# Side-chain replacements in a minibinder against a phasin family protein

The target was a phasin family protein from Desulfobacterales.

Target sequence: MENQKLIKQAVDFQRNAFNNAFQAVVLFQDQAERATKTILDQANLVPEEGKNLIGTWTENYKKGLNQYKEAVDAGFNRIEEFLGAAH

Starting binder sequence: SEDDDDELDEIQLIALKIGAKEAIKSLKKELAKGNLPDPPFTKKVIKALEKIADSDDLDEALEAVEDFQNLVMDYGPKILADLEDIVDDYLDDN

The two are predicted to dock like this:
Amino acid sequence: MENQKLIKQAVDFQRNAFNNAFQAVVLFQDQAERATKTILDQANLVPEEGKNLIGTWTENYKKGLNQYKEAVDAGFNRIEEFLGAAH
Amino acid sequence: SEDDDDELDEIQLIALKIGAKEAIKSLKKELAKGNLPDPPFTKKVIKALEKIADSDDLDEALEAVEDFQNLVMDYGPKILADLEDIVDDYLDDN
């Protein structure tokens, strides 16, 4: 069996493992955000500045996650390019 | 007033705990299906989320969130480093 085929299969498997792990973070963020929105809709005593601050923290967190995902995806793409150049 | 700051902290704590509990529920369902590519790592992620769900105050919860984030954010680079070593060994042999 050719080593290049095994390496390609390993890269594909590990990309899937990473994507699955990253989905756990997305799931946590989605559920925490949904809970926040529900609570804030019922909490009329919370000042608007507090609601905006929570929203800003949420958006900054999601931006960091997206930057991380992009960096890891670029790493996988570079590995596949190296492997393809080698034949 | 000080009551406003306490209210925001409680809202954030409750939201983090709910988010963790729902994520744990979903991950346990996927683990039970047996189709996950890395079940031992998924179990580590569940344990990290349980620390968030079991937190007693916001400071504890935020520390647990940081630990959960670091666990997942370390996973990608470790995988890439391992793959780079494999590809480098392949290229050196050719």

All structures and effects on binding described here were computed rather than measured, and may be mistaken.

## Variant 1: L16P and F68L

Together, L16P and F68L were computed to be strongly unfavorable. In the starting binder, the first parent, L16 lay against target F28, and F68 against target V25 and F28. The variant could not be placed reliably on the target. Proline may have disrupted the first helix, while leucine offered less surface than phenylalanine.

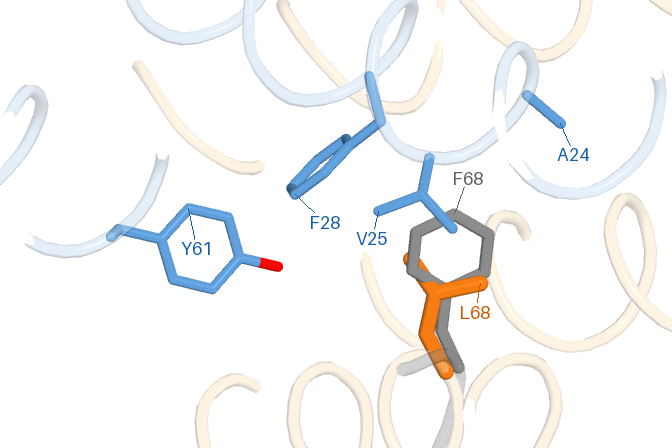
Binder F68L near target A24, V25, F28 and Y61, with the old side chain gray, the new one orange and target residues blue. The close-ups each come from a single predicted structure, whose polar contacts are dashed; the text follows the consensus of the predictions, so the two can differ.

## Variant 2: L80D and V87A

L80D with V87A was expected to hurt badly. Binder L80 had nestled among target V72, G75 and F76, whereas V87 only grazed the target. No dependable complex emerged, and a charge in that nonpolar patch seemed the likelier cause.

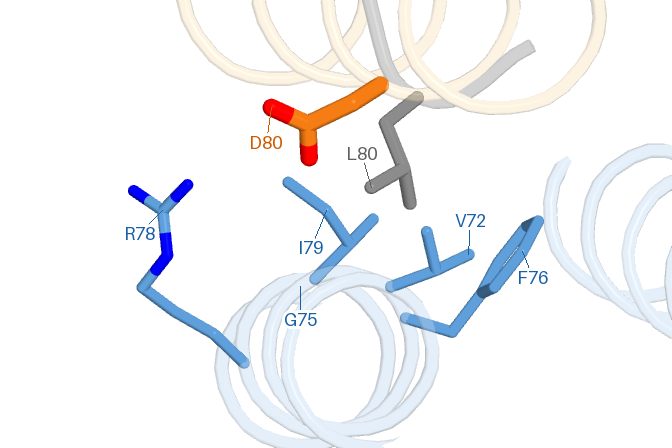
Binder L80D beside target V72, G75, F76, R78 and I79.

## Variant 3: Q69V and I79N

The pair Q69V and I79N was computed to be unfavorable. Binder Q69 had hydrogen-bonded to target Y61, which valine hardly reached. Binder N79 gained a hydrogen bond to target Q14 but gave up isoleucine's packing against target F18 and F76. Binder D4 also lost target P47. These losses apparently outweighed the new bond.

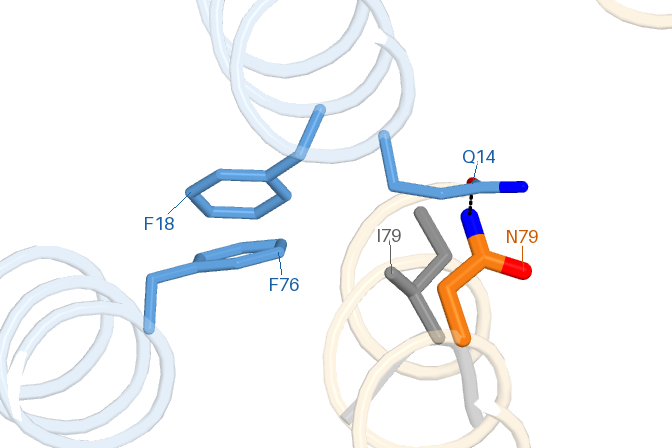
Binder I79N with target Q14, F18 and F76.

## Variant 4: F68Y and M73I

Combining F68Y with M73I was expected to hurt severely. Binder F68 had covered target V25 and F28, and binder M73 had rested on target Y68. The variant's position was too uncertain to assign contacts. A buried hydroxyl or a branched side chain replacing flexible methionine could each have spoiled the fit.

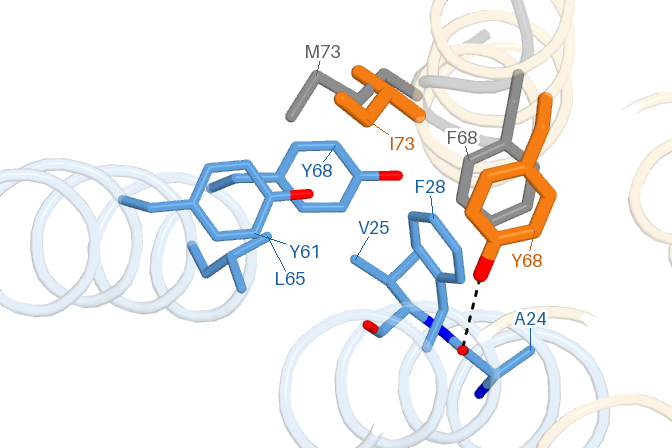
Binder F68Y and M73I among target A24, V25, F28, Y61, L65 and Y68.

## Variant 5: E22N and D82N

E22N and D82N were computed to be favorable, and this variant became the parent. In the first helix, binder N22 kept glutamate's packing against target Q31 and added a hydrogen bond to it. Two amides can pair well because each both donates and accepts. Binder position 82 had no lasting contact before or after, so E22N offered the more visible explanation, though it was not tested alone.

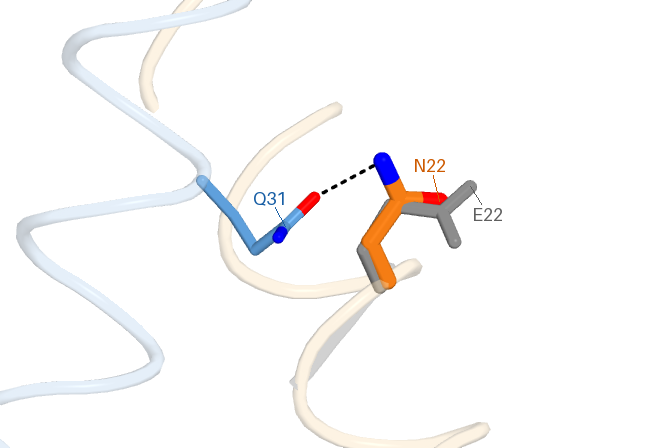
Binder E22N next to target Q31.

## Variant 6: I79N and L83A

I79N paired with L83A was expected to help, and both were carried into the new parent. In the third helix, binder N79 lost target F76 but still packed against Q14 and F18, now hydrogen-bonding to Q14 and the F18 backbone. Binder A83 retained target V11, Q14 and F76 while losing target I79.

Elsewhere, binder N82 gained a hydrogen bond to target Q14, and binder L16 reached target W57. Binder Q69 lost its bond to target Y61, and binder Y75 and L80 lost target F18 and V72, respectively. Since I79N had also appeared in unfavorable variant 3, context seemed to matter: the smaller A83 may have let both asparagines settle around target Q14.

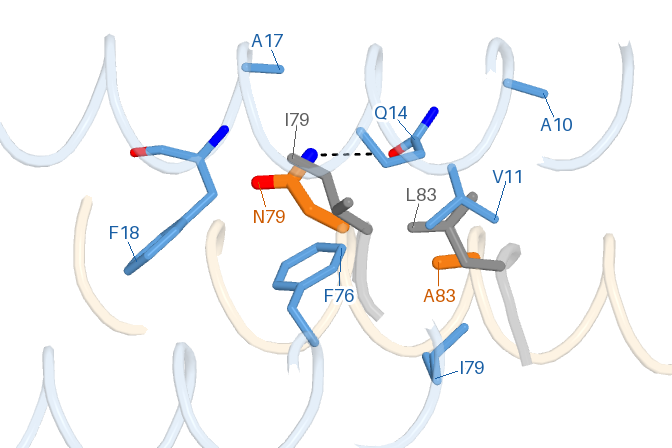
Binder L83A and I79N among target A10, V11, Q14, A17, F18, F76 and I79.

## Variant 7: D4L and N35K

Little change was expected from D4L and N35K, so the parent stayed. Binder L4 reached target E49 where aspartate had made no stable contact, while loop position 35 remained unengaged. Binder Q12 gained target L53 and binder V87 lost target L83, perhaps an even trade.

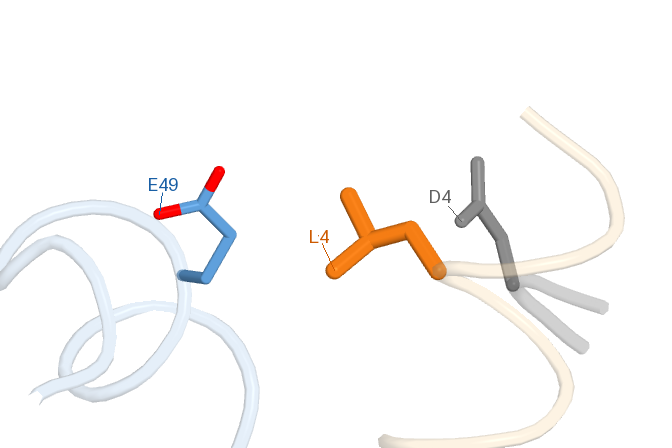
Binder D4L near target E49.

## Variant 8: I14Y and P37I

The computed effect of I14Y with P37I was unfavorable. Binder Y14 met target I39 as isoleucine had. Binder I37 kept proline's contacts with target F13, A17 and N20, adding N16 and a backbone hydrogen bond to N20. The contacts did not explain the decline, although proline may have usefully stiffened the loop.

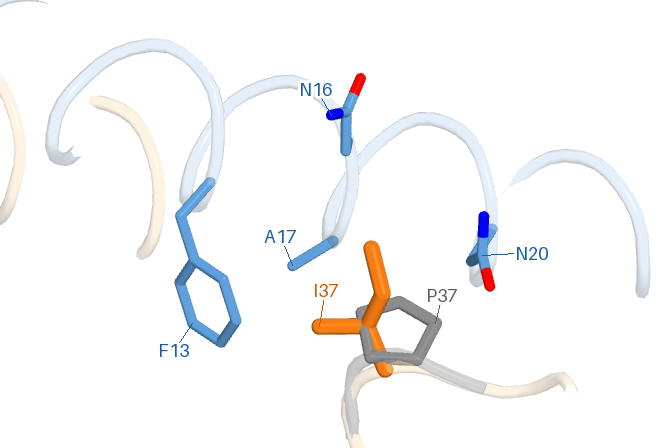
Binder P37I alongside target F13, N16, A17 and N20.

## Variant 9: Q69L and A81K

Q69L and A81K were computed to be roughly neutral and were not kept. Binder L69 still lay against target Y61 and also reached V25, while position 81 stayed off the interface. Binder M73 gained a backbone hydrogen bond to target Y68. The additions brought no evident benefit.

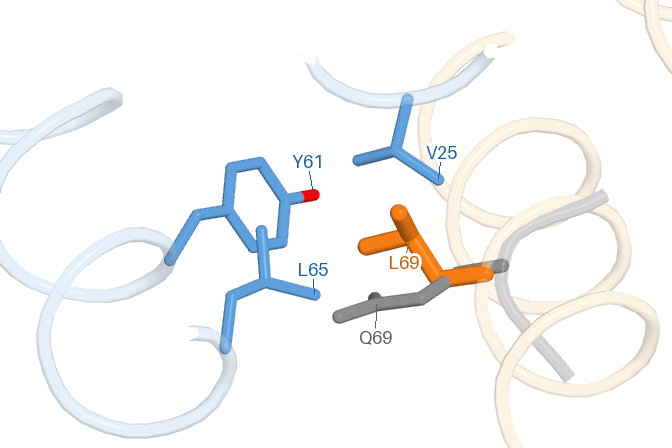
Binder Q69L with target V25, Y61 and L65.

## Variant 10: A15E and L91I

A15E together with L91I was expected to hurt. Binder E15 kept alanine's contacts with target A35 and T36, added I39 and hydrogen-bonded to T36, but binder I11 lost target L40. Binder position 91 touched target F82 either way. Partly burying a carboxylate plausibly cost more than its bond returned.

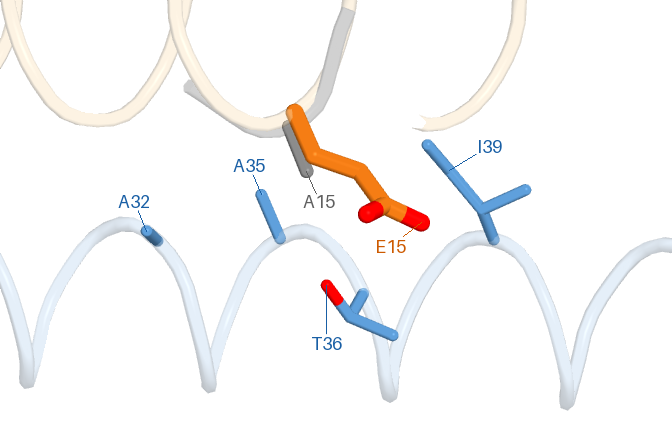
Binder A15E facing target A32, A35, T36 and I39.

## Variant 11: G19D and N94T

The replacements G19D and N94T were computed to be highly unfavorable. Binder G19 had only brushed target F28, Q31 and A32. Aspartate pressed against them and hydrogen-bonded to the A32 backbone. Despite gains along the third helix, binder L16, I18 and A20 lost target W57, A35 and F28, respectively. With position 94 unengaged throughout, the likely reading was that glycine allowed a close approach that aspartate obstructed.

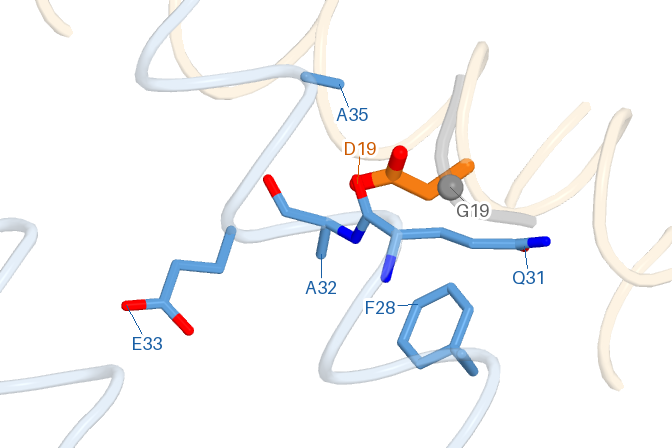
Binder G19D against target F28, Q31, A32, E33 and A35.

## Variant 12: L8H and I14V

L8H with I14V was expected to make little difference, and the parent was retained. Binder H8 met target L53 instead of G50 and I54, while V14 preserved the contact with target I39. This end of the first helix appeared tolerant.

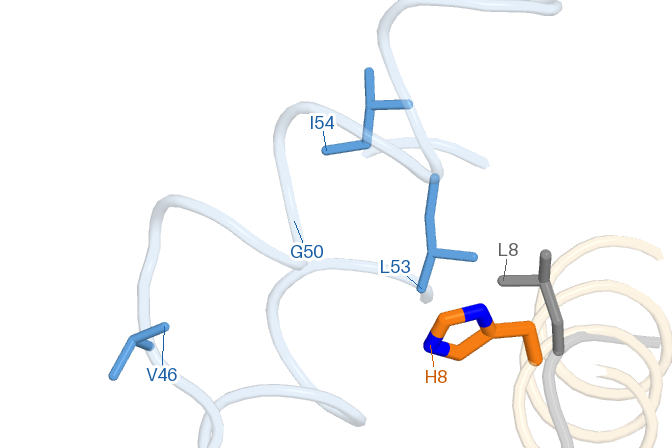
Binder L8H near target V46, G50, L53 and I54.

## Variant 13: S26I and I86M

For S26I and I86M, the computed effect was about neutral, and neither was adopted. Binder I26 touched target L27 just as serine had. Binder M86 kept target A10 and exchanged I7 for Q14, while binder A83 lost target F76. Contacts were mostly rearranged.

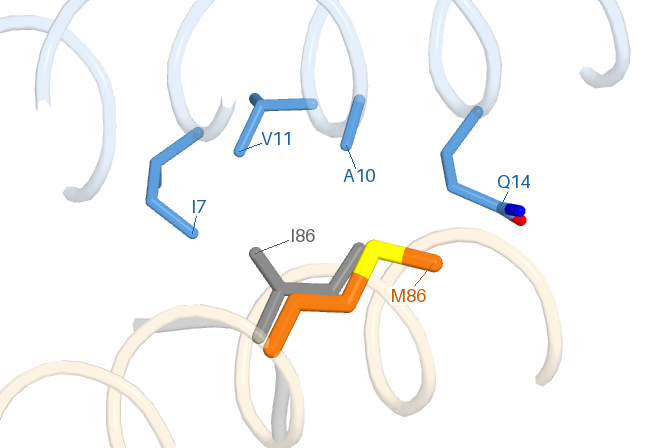
Binder I86M beside target I7, A10, V11 and Q14.

## Variant 14: I14V and L36T

I14V and L36T were expected neither to help nor to hurt, leaving the parent unchanged. Binder V14 again reached target I39. In the binder's loop, threonine skimmed target N20 as leucine had, and neighboring P37 picked up target N16.

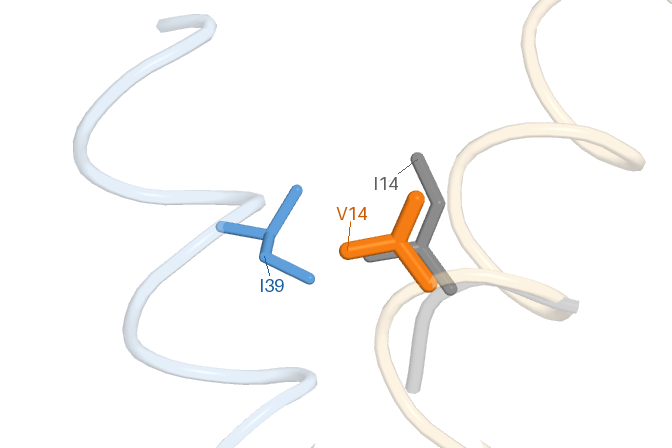
Binder I14V next to target I39.

## Variant 15: I52M and A83R

Introducing I52M and A83R was computed to be very unfavorable. Binder I52 had reached target F28 from the second helix, and binder A83 had sat against target V11, Q14 and F76. The variant gave no trustworthy binding arrangement. Long, charged arginine probably fitted poorly in alanine's space, though methionine may have contributed.

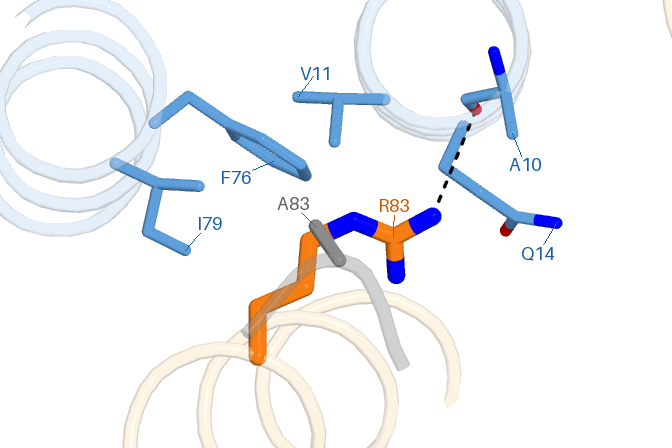
Binder A83R among target A10, V11, Q14, F76 and I79.

## Variant 16: I11A and Y75D

I11A plus Y75D was expected to hurt. Binder I11 had spanned target I39, L40 and V46, but alanine scarcely reached I39. Binder Y75 had covered target A17 and A21, whereas aspartate only grazed A21. Binder N79 also lost its bond to the target F18 backbone. Reduced nonpolar coverage at either site could have accounted for the decline.

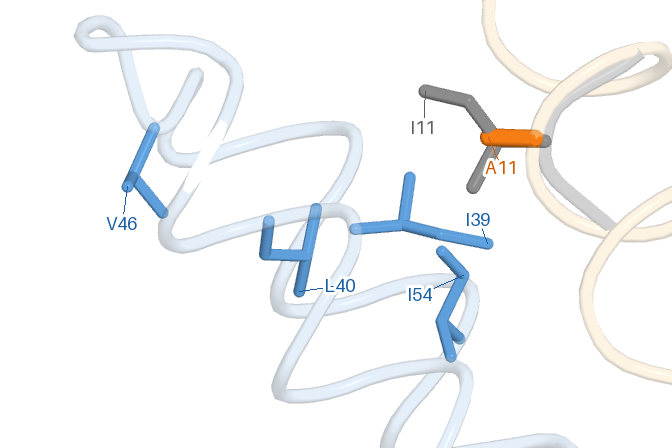
Binder I11A with target I39, L40, V46 and I54.

## The resulting design

Variant 6 was the best design by predicted binding, with a confidently modelled interface. It carried E22N, I79N, D82N and L83A.

Final binder sequence: SEDDDDELDEIQLIALKIGAKNAIKSLKKELAKGNLPDPPFTKKVIKALEKIADSDDLDEALEAVEDFQNLVMDYGPKNLANAEDIVDDYLDDN

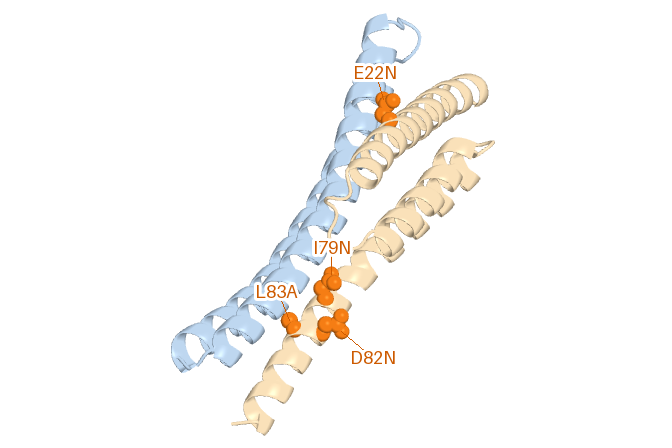
The whole final complex, with the target pale blue, the binder pale orange and side chains differing from the start as orange spheres.

## What this target wants from a binder

The predictions favored a long, mostly nonpolar face, although paired replacements made each position's role an inference. Hydrophobic binder residues L49, I52, V65 and F68 surrounded target F28. Binder I11 covered target I39 and L40, binder Y75 covered target A17 and A21, and binder L80 met target G75 and F76.

Within that face, the predictions favored small residues at binder positions 15, 19 and 83, and neutral amides opposite the target's glutamines: binder N22 at Q31, and binder N79 and N82 at Q14. Binder positions 8, 26 and 86 tolerated the replacements tried, as position 14 did valine.

The changes to avoid were those found in disfavored variants: charges at binder positions 15, 19, 75, 80 or 83, proline at 16, truncation of I11, and replacement of F68 or P37. A new hydrogen bond was not enough by itself, and seemed most useful when it joined uncharged partners and left most surrounding packing intact.